Editing an antibody against cyanobacterial nitrate reductase

The target is nitrate reductase from Cyanophyceae, possibly a single domain of it: MSFSLGKQFQKASSEKTKQIKQWIYQALEIDDEISISLSQLQCTEPGCPPIETVINVMTNPVQQYKIHKSIAEIEYTDISLLKQNK

The starting antibody Fv, numbered sequentially along each chain (H: for heavy, L: for light, no prefix for the target), is: VH: QVQLVESGGGVVRPGRSLRLSCAASGFTFSYSAMNWVRQAPGKGLEWVAYINHDGSNKYYRDSVKGRFTISRDDSKNTLYLQMNSLRTEDTAVYYCARGPIRDNDDGRQIFLMDVWGLGTTVTVSS VL: DIVMTQSPLSLSVTPGEPASISCRSSQSLLNSDGNNYLDWYLQKPGHSPQLLIYLALVRFSGVPDRFSGSGSGTEYTLKISRVEAEDVGVYYCMQDFGSTITFGQGTKLEIK

In silico complex, binder last:
């Protein structure tokens, strides 16, 4: 269990989040010193499914990817396709 | 069109109560965490309260704990702020603001606020 | 509470020139995941706030690329590479690292 000092909003990473980040590091060949964030946001663009997961790879500049699924629905193939869509 | 519309503000004396409402449209309200943020006349922004998507987690700034209650009714797509024992220091424009989709609590929560209402004015004066 | 201190509190910029706004936190906002939990918002005159930057570095969708964020730990900067008339307003930094959410006092940007 992960603890942050005084943070009432802190939650431990799930196994799914850890797994997705591992897939990202491997599939996109990202240095393990570089931070990755996952955020679930509501997509409001026409034709977009209502949920999107925004992946931020904290390089300079930041590399951003979007998957139109919740974190729970993401599978390895969704991550592998990000590499092919360069 | 994504929209948040606050209502319920007014002029009241100290010690009285008000209930603010925030009507949401154009997005799936039940997916989002929600916030109240206020701004006193001529002053900066001040976070007031947070509620997660299913109402199981509620957080408040210290100065309003025990007096204010955030709640939601997903069947009406409406966020509420019940404000009891109002003080002159509570005078402000109150905004509701949409947070990220709460999912399975997978990692550290971010609290960005990507959609804001126009605000409703609360004035507490004698 | 984590205190957020902005500087300058006001600046006047000639259109087309750069602007830089600083934000200092009383505690580090760098989490063990390597991310800095700091956002930037703009409140244009007569409007509600709008999100510009989150996690110190990430431009929110639809925000022009002349806006950029930088910094880590206790020191953060918002830069506007070429100020335009629609950039007028009050800029706020915000932390969501601590036990509560707090904003800086705001920086008013005006056109000269």
């Amino acid at each position: 269990m992960s603890f942050s000092l005084g943070k009432q909003f802190q939650k431990a990473s799930s196994e799914k989040t850890k797994q997705i980040k591992q897939w990202i590091y491997q599939a996109l060949e990202i240095d393990d010193e570089i931070s990755i964030s996952l955020s679930q946001l509501q997509c409001t663009e026409p034709g977009c499914p209502p949920i999107e997961t925004v992946i931020n790879v904290m390089t300079n500049p930041v590399q951003q990817y979007k998957i139109h699924k919740s974190i729970a629905e993401i599978e390895y193939t969704d991550i592998s396709l990000l590499k092919q869509n360069k | 069109q994504v929209q948040l519309v606050e209502s319920g503000g007014g002029v009241v004396r100290p010690g009285r109560s008000l209930r603010l409402s925030c009507a949401a449209s154009g997005f799936t309200f039940s997916y989002s965490a929600m916030n109240w943020v206020r701004q006193a006349p001529g002053k900066g922004l001040e976070w007031v309260a947070y509620i997660n998507h299913d109402g199981s987690n509620k957080y408040y700034r210290d100065s309003v704990k025990g007096r204010f209650t955030i709640s939601r009714d997903d069947s009406k797509n409406t966020l509420y702020l019940q404000m009891n024992s109002l003080r002159t220091e509570d005078t402000a424009v109150y905004y509701c603001a949409r947070g990220p989709i709460r999912d399975n609590d997978d990692g550290r929560q971010i609290f960005l606020m990507d959609v804001w209402g126009l605000g409703t004015t609360v004035t507490v004066s004698s | 509470d984590i205190v957020m201190t902005q500087s300058p509190l006001s600046l006047s910029v000639t259109p087309g020139e750069p602007a830089s706004i600083s934000c200092r936190s009383s505690q580090s906002l760098l989490n063990s995941d390597g991310n800095n939990y700091l956002d930037w918002y703009l409140q244009k005159p007569g409007h509600s706030p709008q999100l510009l930057i989150y996690l110190a570095l990430v431009r929110f969708s639809g925000v022009p690329d002349r806006f950029s964020g930088s910094g880590s730990g206790t020191e953060y900067t918002l830069k506007i590479s070429r100020v335009e008339a629609e950039d007028v307003g009050v800029y706020y930094c915000m932390q969501d690292f601590g036990s509560t959410i707090t904003f800086g006092q705001g920086t008013k940007l005006e056109i000269k």

All structures and binding effects here are computed, not measured, and may be mistaken.

The first mutant is H:R108→G, in CDR-H3, where the arginine rests against Q10. Predicted binding is much stronger, and this becomes the current lead. The pose shifts, the glycine forms a backbone hydrogen bond with A12, and neighbouring H:Q109 bonds to Q10 and K11. Shedding the long side chain probably lets the two backbones draw together.

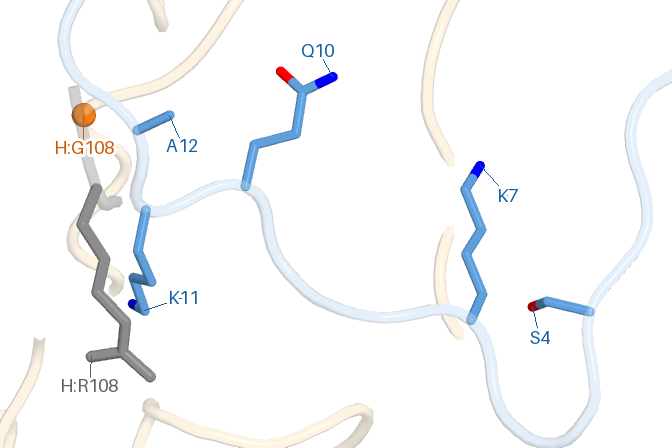
H:R108→G near Q10, K11 and A12, with the old side chain gray, the new residue orange and target residues blue. Dashes in these pictures mark polar contacts in a single prediction; only those that persist from model to model count as bonds in the text.

L:N31→D puts a charge on a CDR-L1 residue that lies against K11 and bonds to its backbone. The modelled interaction gets much weaker. In a shifted pose the aspartate forms a salt bridge with K7, but H:Q109 loses its bonds to Q10 and K11, apparently too high a price.

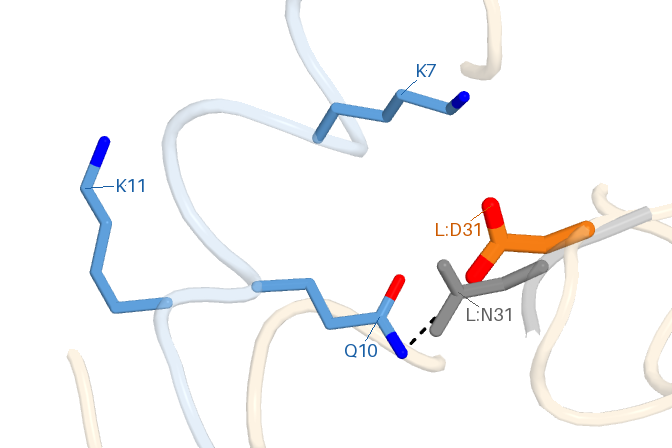
L:N31→D with K7, Q10 and K11.

The next mutant pairs L:Y37→L, which replaces a ring lying against K11, with L:V58→Y, at a CDR-L2 valine touching N56 and M58. Predicted binding is far weaker. The leucine meets Q10 and the tyrosine adds S37, but the pose moves and H:F27 and H:T28 let go of Q42. Either edit could be responsible.

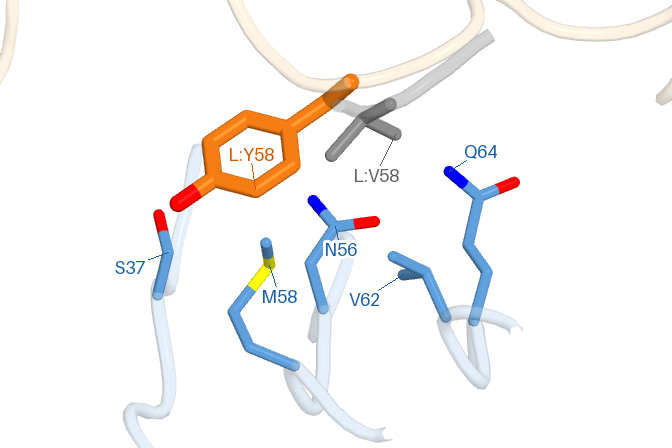
L:V58→Y with S37, N56, M58 and V62.

H:D114→S removes a CDR-H3 charge that only grazes Q42. The modelled interaction becomes much weaker. The serine bonds to E45, but the antibody sits in a different pose altogether, suggesting that the aspartate helps hold the loop in shape.

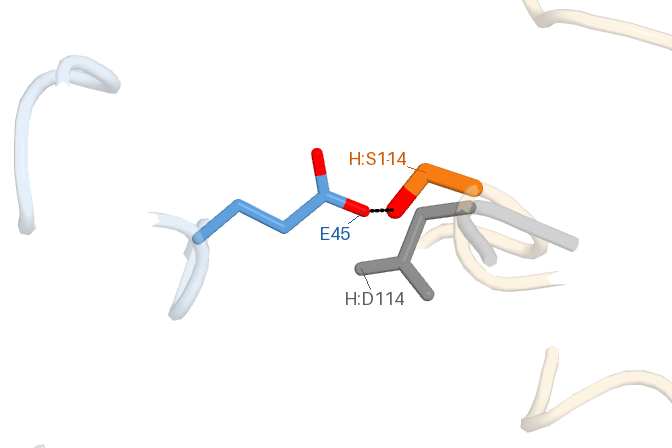
H:D114→S near E45, with the old binder laid onto the new pose.

L:Y37→V trades the ring against K11 for a small branched side chain. Predicted binding is weaker. The valine only brushes Q10, and H:Q109 loses its hold on Q10 and K11 as the pose shifts, although L:D33 picks up S13 and K21. The ring may brace this stretch of target in a way that valine and leucine cannot.

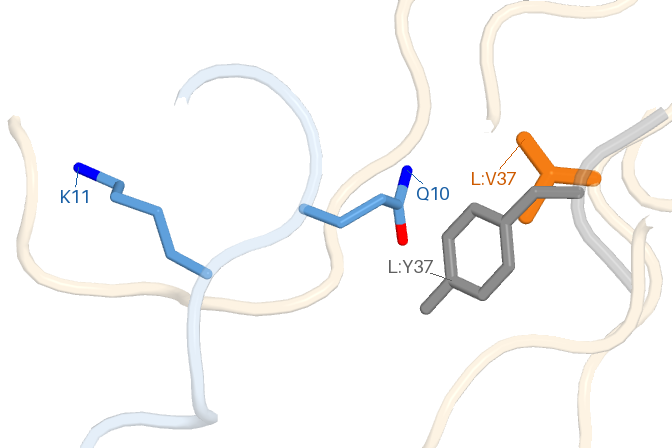
L:Y37→V with Q10 and K11.

H:R102→N replaces a CDR-H3 arginine in marginal contact with Q40. The modelled interaction gets stronger, and the edit is carried forward. The asparagine has no lasting partner on the target. Elsewhere H:Y31 gains Q42 and P50 and H:D106 gains T17, while H:S32 and H:I101 lose hydrogen bonds. These exchanges do not clearly explain the gain.

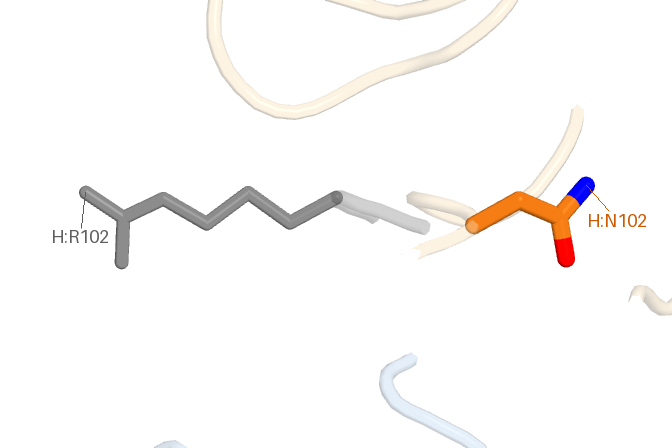
H:R102→N, with the old binder laid onto the new pose and no target residue near enough to draw.

In CDR-L3, L:F97→L and L:S99→D come together. The phenylalanine skims F9 and K11, and the serine rests on Q8. Predicted binding is about unchanged, so the current lead stays. The leucine reaches K7 and the aspartate's backbone pairs with L5, but backbone bonds to F9 and Q10 disappear, perhaps cancelling the benefit.

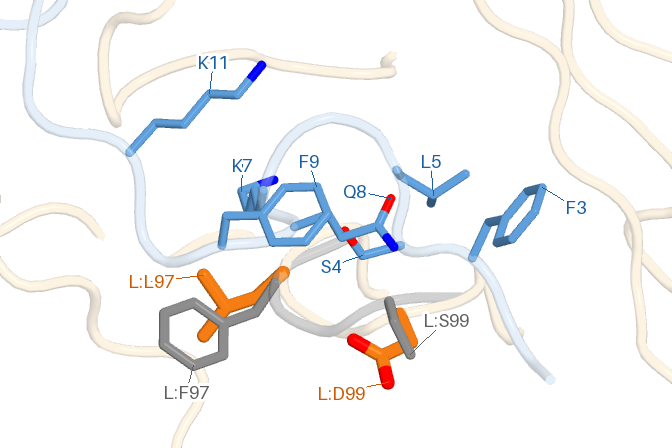
L:F97→L and L:S99→D with L5, K7, Q8 and F9.

Another pairing is L:N31→D with L:F97→Y. The asparagine sits against K11, while the phenylalanine hardly reaches F9 and K11. Predicted binding is stronger, and both edits join the current lead. The aspartate forms a salt bridge with K7, and the tyrosine lies along K7 and Q8, bonding to both backbone to backbone. The pose shifts, bringing L5 against H:W47 and H:Y50. Since the aspartate alone hurts in an earlier background, its value seems to depend on its surroundings, possibly on the tyrosine helping to seat K7.

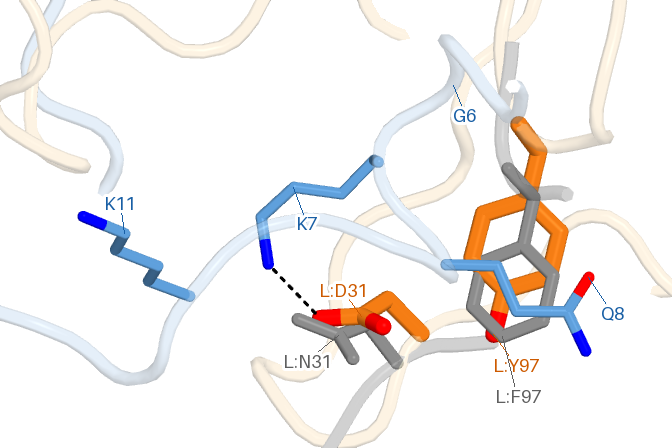
L:N31→D and L:F97→Y with G6, K7, Q8 and K11.

L:Y97→R swaps that ring on K7 and Q8 for a flexible, positive side chain. The modelled interaction weakens. The arginine makes only glancing contacts, and in the shifted pose L5 leaves H:W47 and H:Y50. Losing the ring's flat surface is a likely cause, and a positive charge near K7 may add to it.

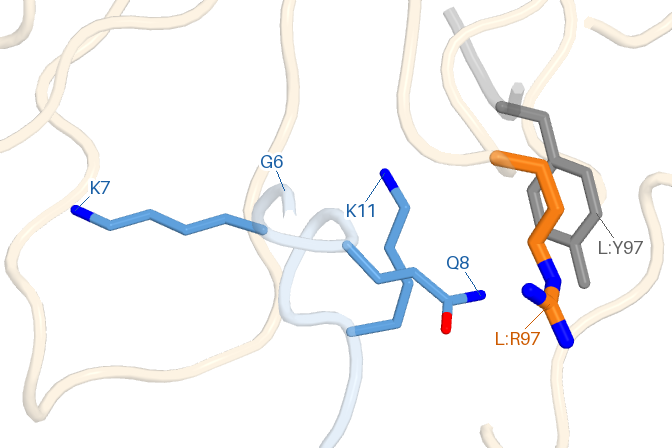
L:Y97→R with G6, K7, Q8 and K11.

L:V58→Y is next combined with L:S99→A. The valine touches N56, M58 and V62, while the serine now touches S4 and F9 and shares a backbone bond with L5. Predicted binding is much weaker. No reliable pose emerges, so contacts cannot explain the result, and neither edit can be singled out.

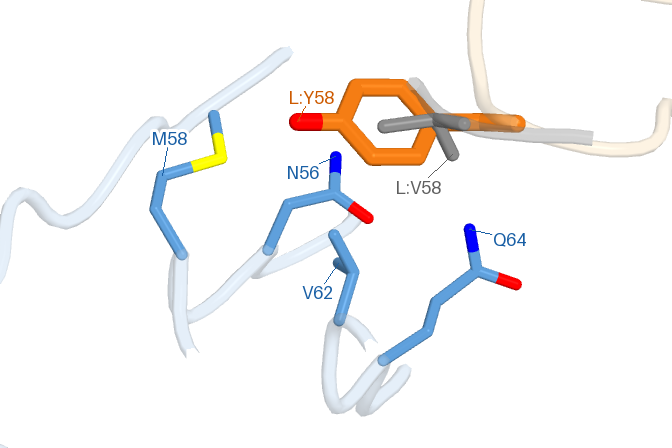
L:V58→Y with N56, M58, V62 and Q64.

L:S99→G strips the side chain from that same serine beside S4, L5 and F9. This gives a weaker modelled interaction. The glycine just grazes G6, Q8 and F9, and the bond to L5 is gone. Its extra flexibility may unsettle the backbone pairing.

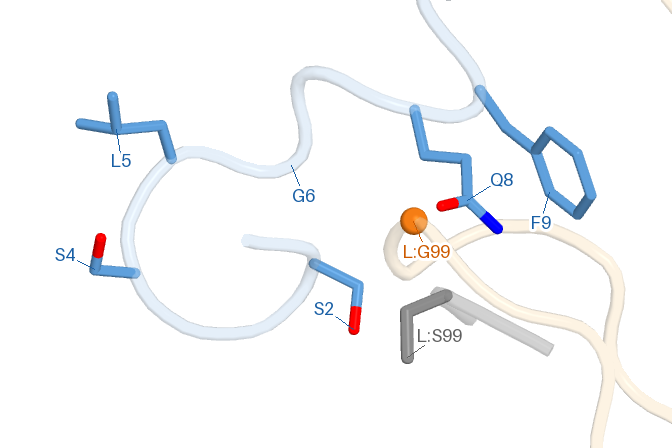
L:S99→G with S4, L5, G6, Q8 and F9.

L:N35→L makes a CDR-L1 residue nonpolar where it hydrogen-bonds to S35. Predicted binding holds about level, and the edit is not kept. The leucine settles against S35, S37 and M58, while L:L55 loses M58. The new packing seems only to offset what is given up.

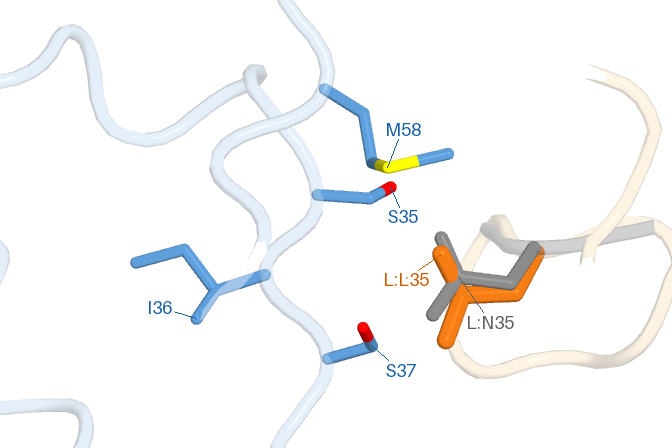
L:N35→L with S35, I36, S37 and M58.

H:I110→Y enlarges a CDR-H3 residue that leans on S39. The modelled interaction gets weaker. The tyrosine finds no stable contact, and H:D106 loses its bond to S14 while gaining contact with I71. The compact isoleucine probably fits this spot better than a long ring.

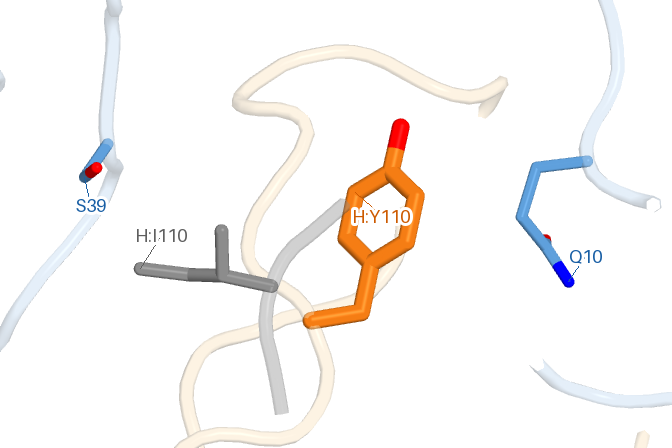
H:I110→Y with Q10 and S39.

L:Y97→T puts a small polar residue in place of the ring along K7 and Q8. Predicted binding is weaker. The threonine keeps no consistent contact, and H:W47 loses L5. As with arginine, the backbone bonds vanish along with the ring, suggesting that tyrosine's packing holds them in register.

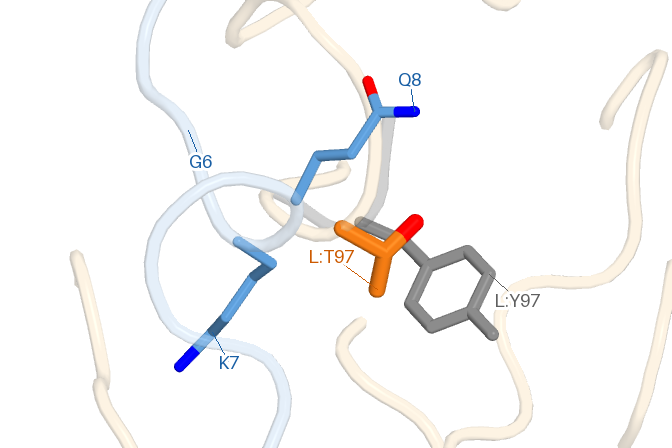
L:Y97→T with G6, K7 and Q8.

L:N35→Y brings a ring to the position that bonds to S35. The modelled interaction gets far weaker. Yet the tyrosine spreads over S35, I36, S37 and M58 and bonds to the backbone of I36 and S37. The contacts do not account for the drop, though the ring may cause crowding that leucine avoids.

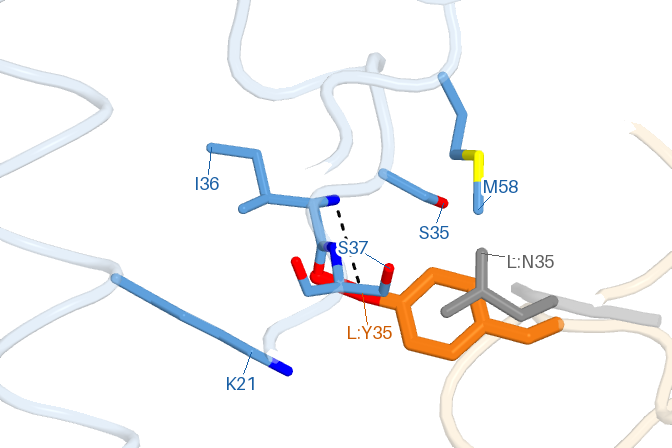
L:N35→Y with S35, I36, S37 and M58.

L:L55→K replaces a CDR-L2 leucine resting on M58. Predicted binding is much weaker. The lysine still touches M58 and bonds to S37, but L:N35 loses its bond to S35 and H:D106 its bond to T17. Partly burying a charge beside methionine probably costs more than the new bond returns.

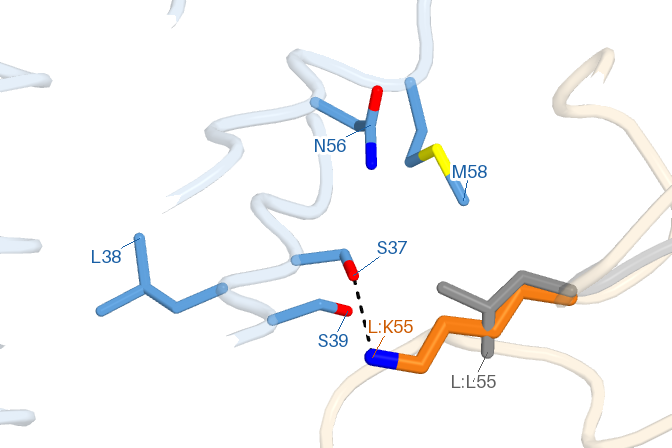
L:L55→K with S37, N56 and M58.

The best design overall carries H:R102→N, H:R108→G, L:N31→D and L:F97→Y, and its predicted binding is much stronger than the start's. Its sequence is: VH: QVQLVESGGGVVRPGRSLRLSCAASGFTFSYSAMNWVRQAPGKGLEWVAYINHDGSNKYYRDSVKGRFTISRDDSKNTLYLQMNSLRTEDTAVYYCARGPINDNDDGGQIFLMDVWGLGTTVTVSS VL: DIVMTQSPLSLSVTPGEPASISCRSSQSLLDSDGNNYLDWYLQKPGHSPQLLIYLALVRFSGVPDRFSGSGSGTEYTLKISRVEAEDVGVYYCMQDYGSTITFGQGTKLEIK

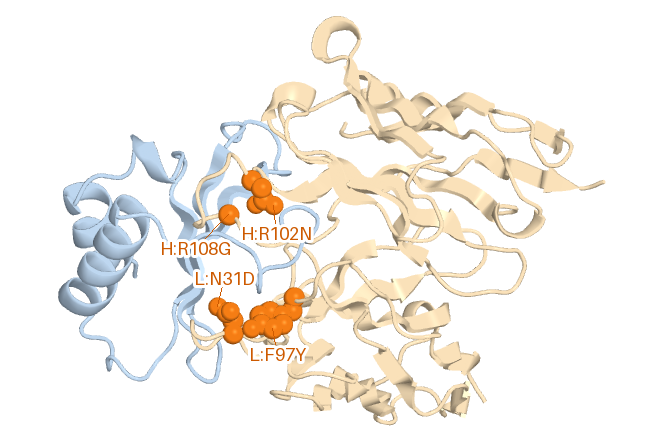
The whole final complex, with the target pale blue, the binder pale orange and side chains that differ from the start as orange spheres.

The predictions favor a binder that holds the target's N-terminal loop through backbone pairing supported by aromatic rings. Tyrosine at L:97 lines up with K7 and Q8, serine at L:99 pairs with L5, and H:W47, H:Y50 and H:Y59 gather around that leucine. K7 rests on L:Y37 and meets aspartates at L:31 and L:33, though the one at L:31 is favored only in the company of L:Y97.

In CDR-H3, they favor glycine at H:108 and asparagine at H:102 over arginine, with isoleucine kept at H:110 and aspartate at H:114. This loop and CDR-H1 cover Q40 to Q42 and I51, while the modest nonpolar side chains of L:L55 and L:V58 cover M58.

The predictions argue against lysine at L:55, tyrosine at L:35 or H:110, glycine at L:99, and giving up the tyrosine at L:37 or L:97. Tyrosine at L:58 is also suspect, though it is never tried alone. On this target, an added contact appears to be worth little if it disturbs those already in place.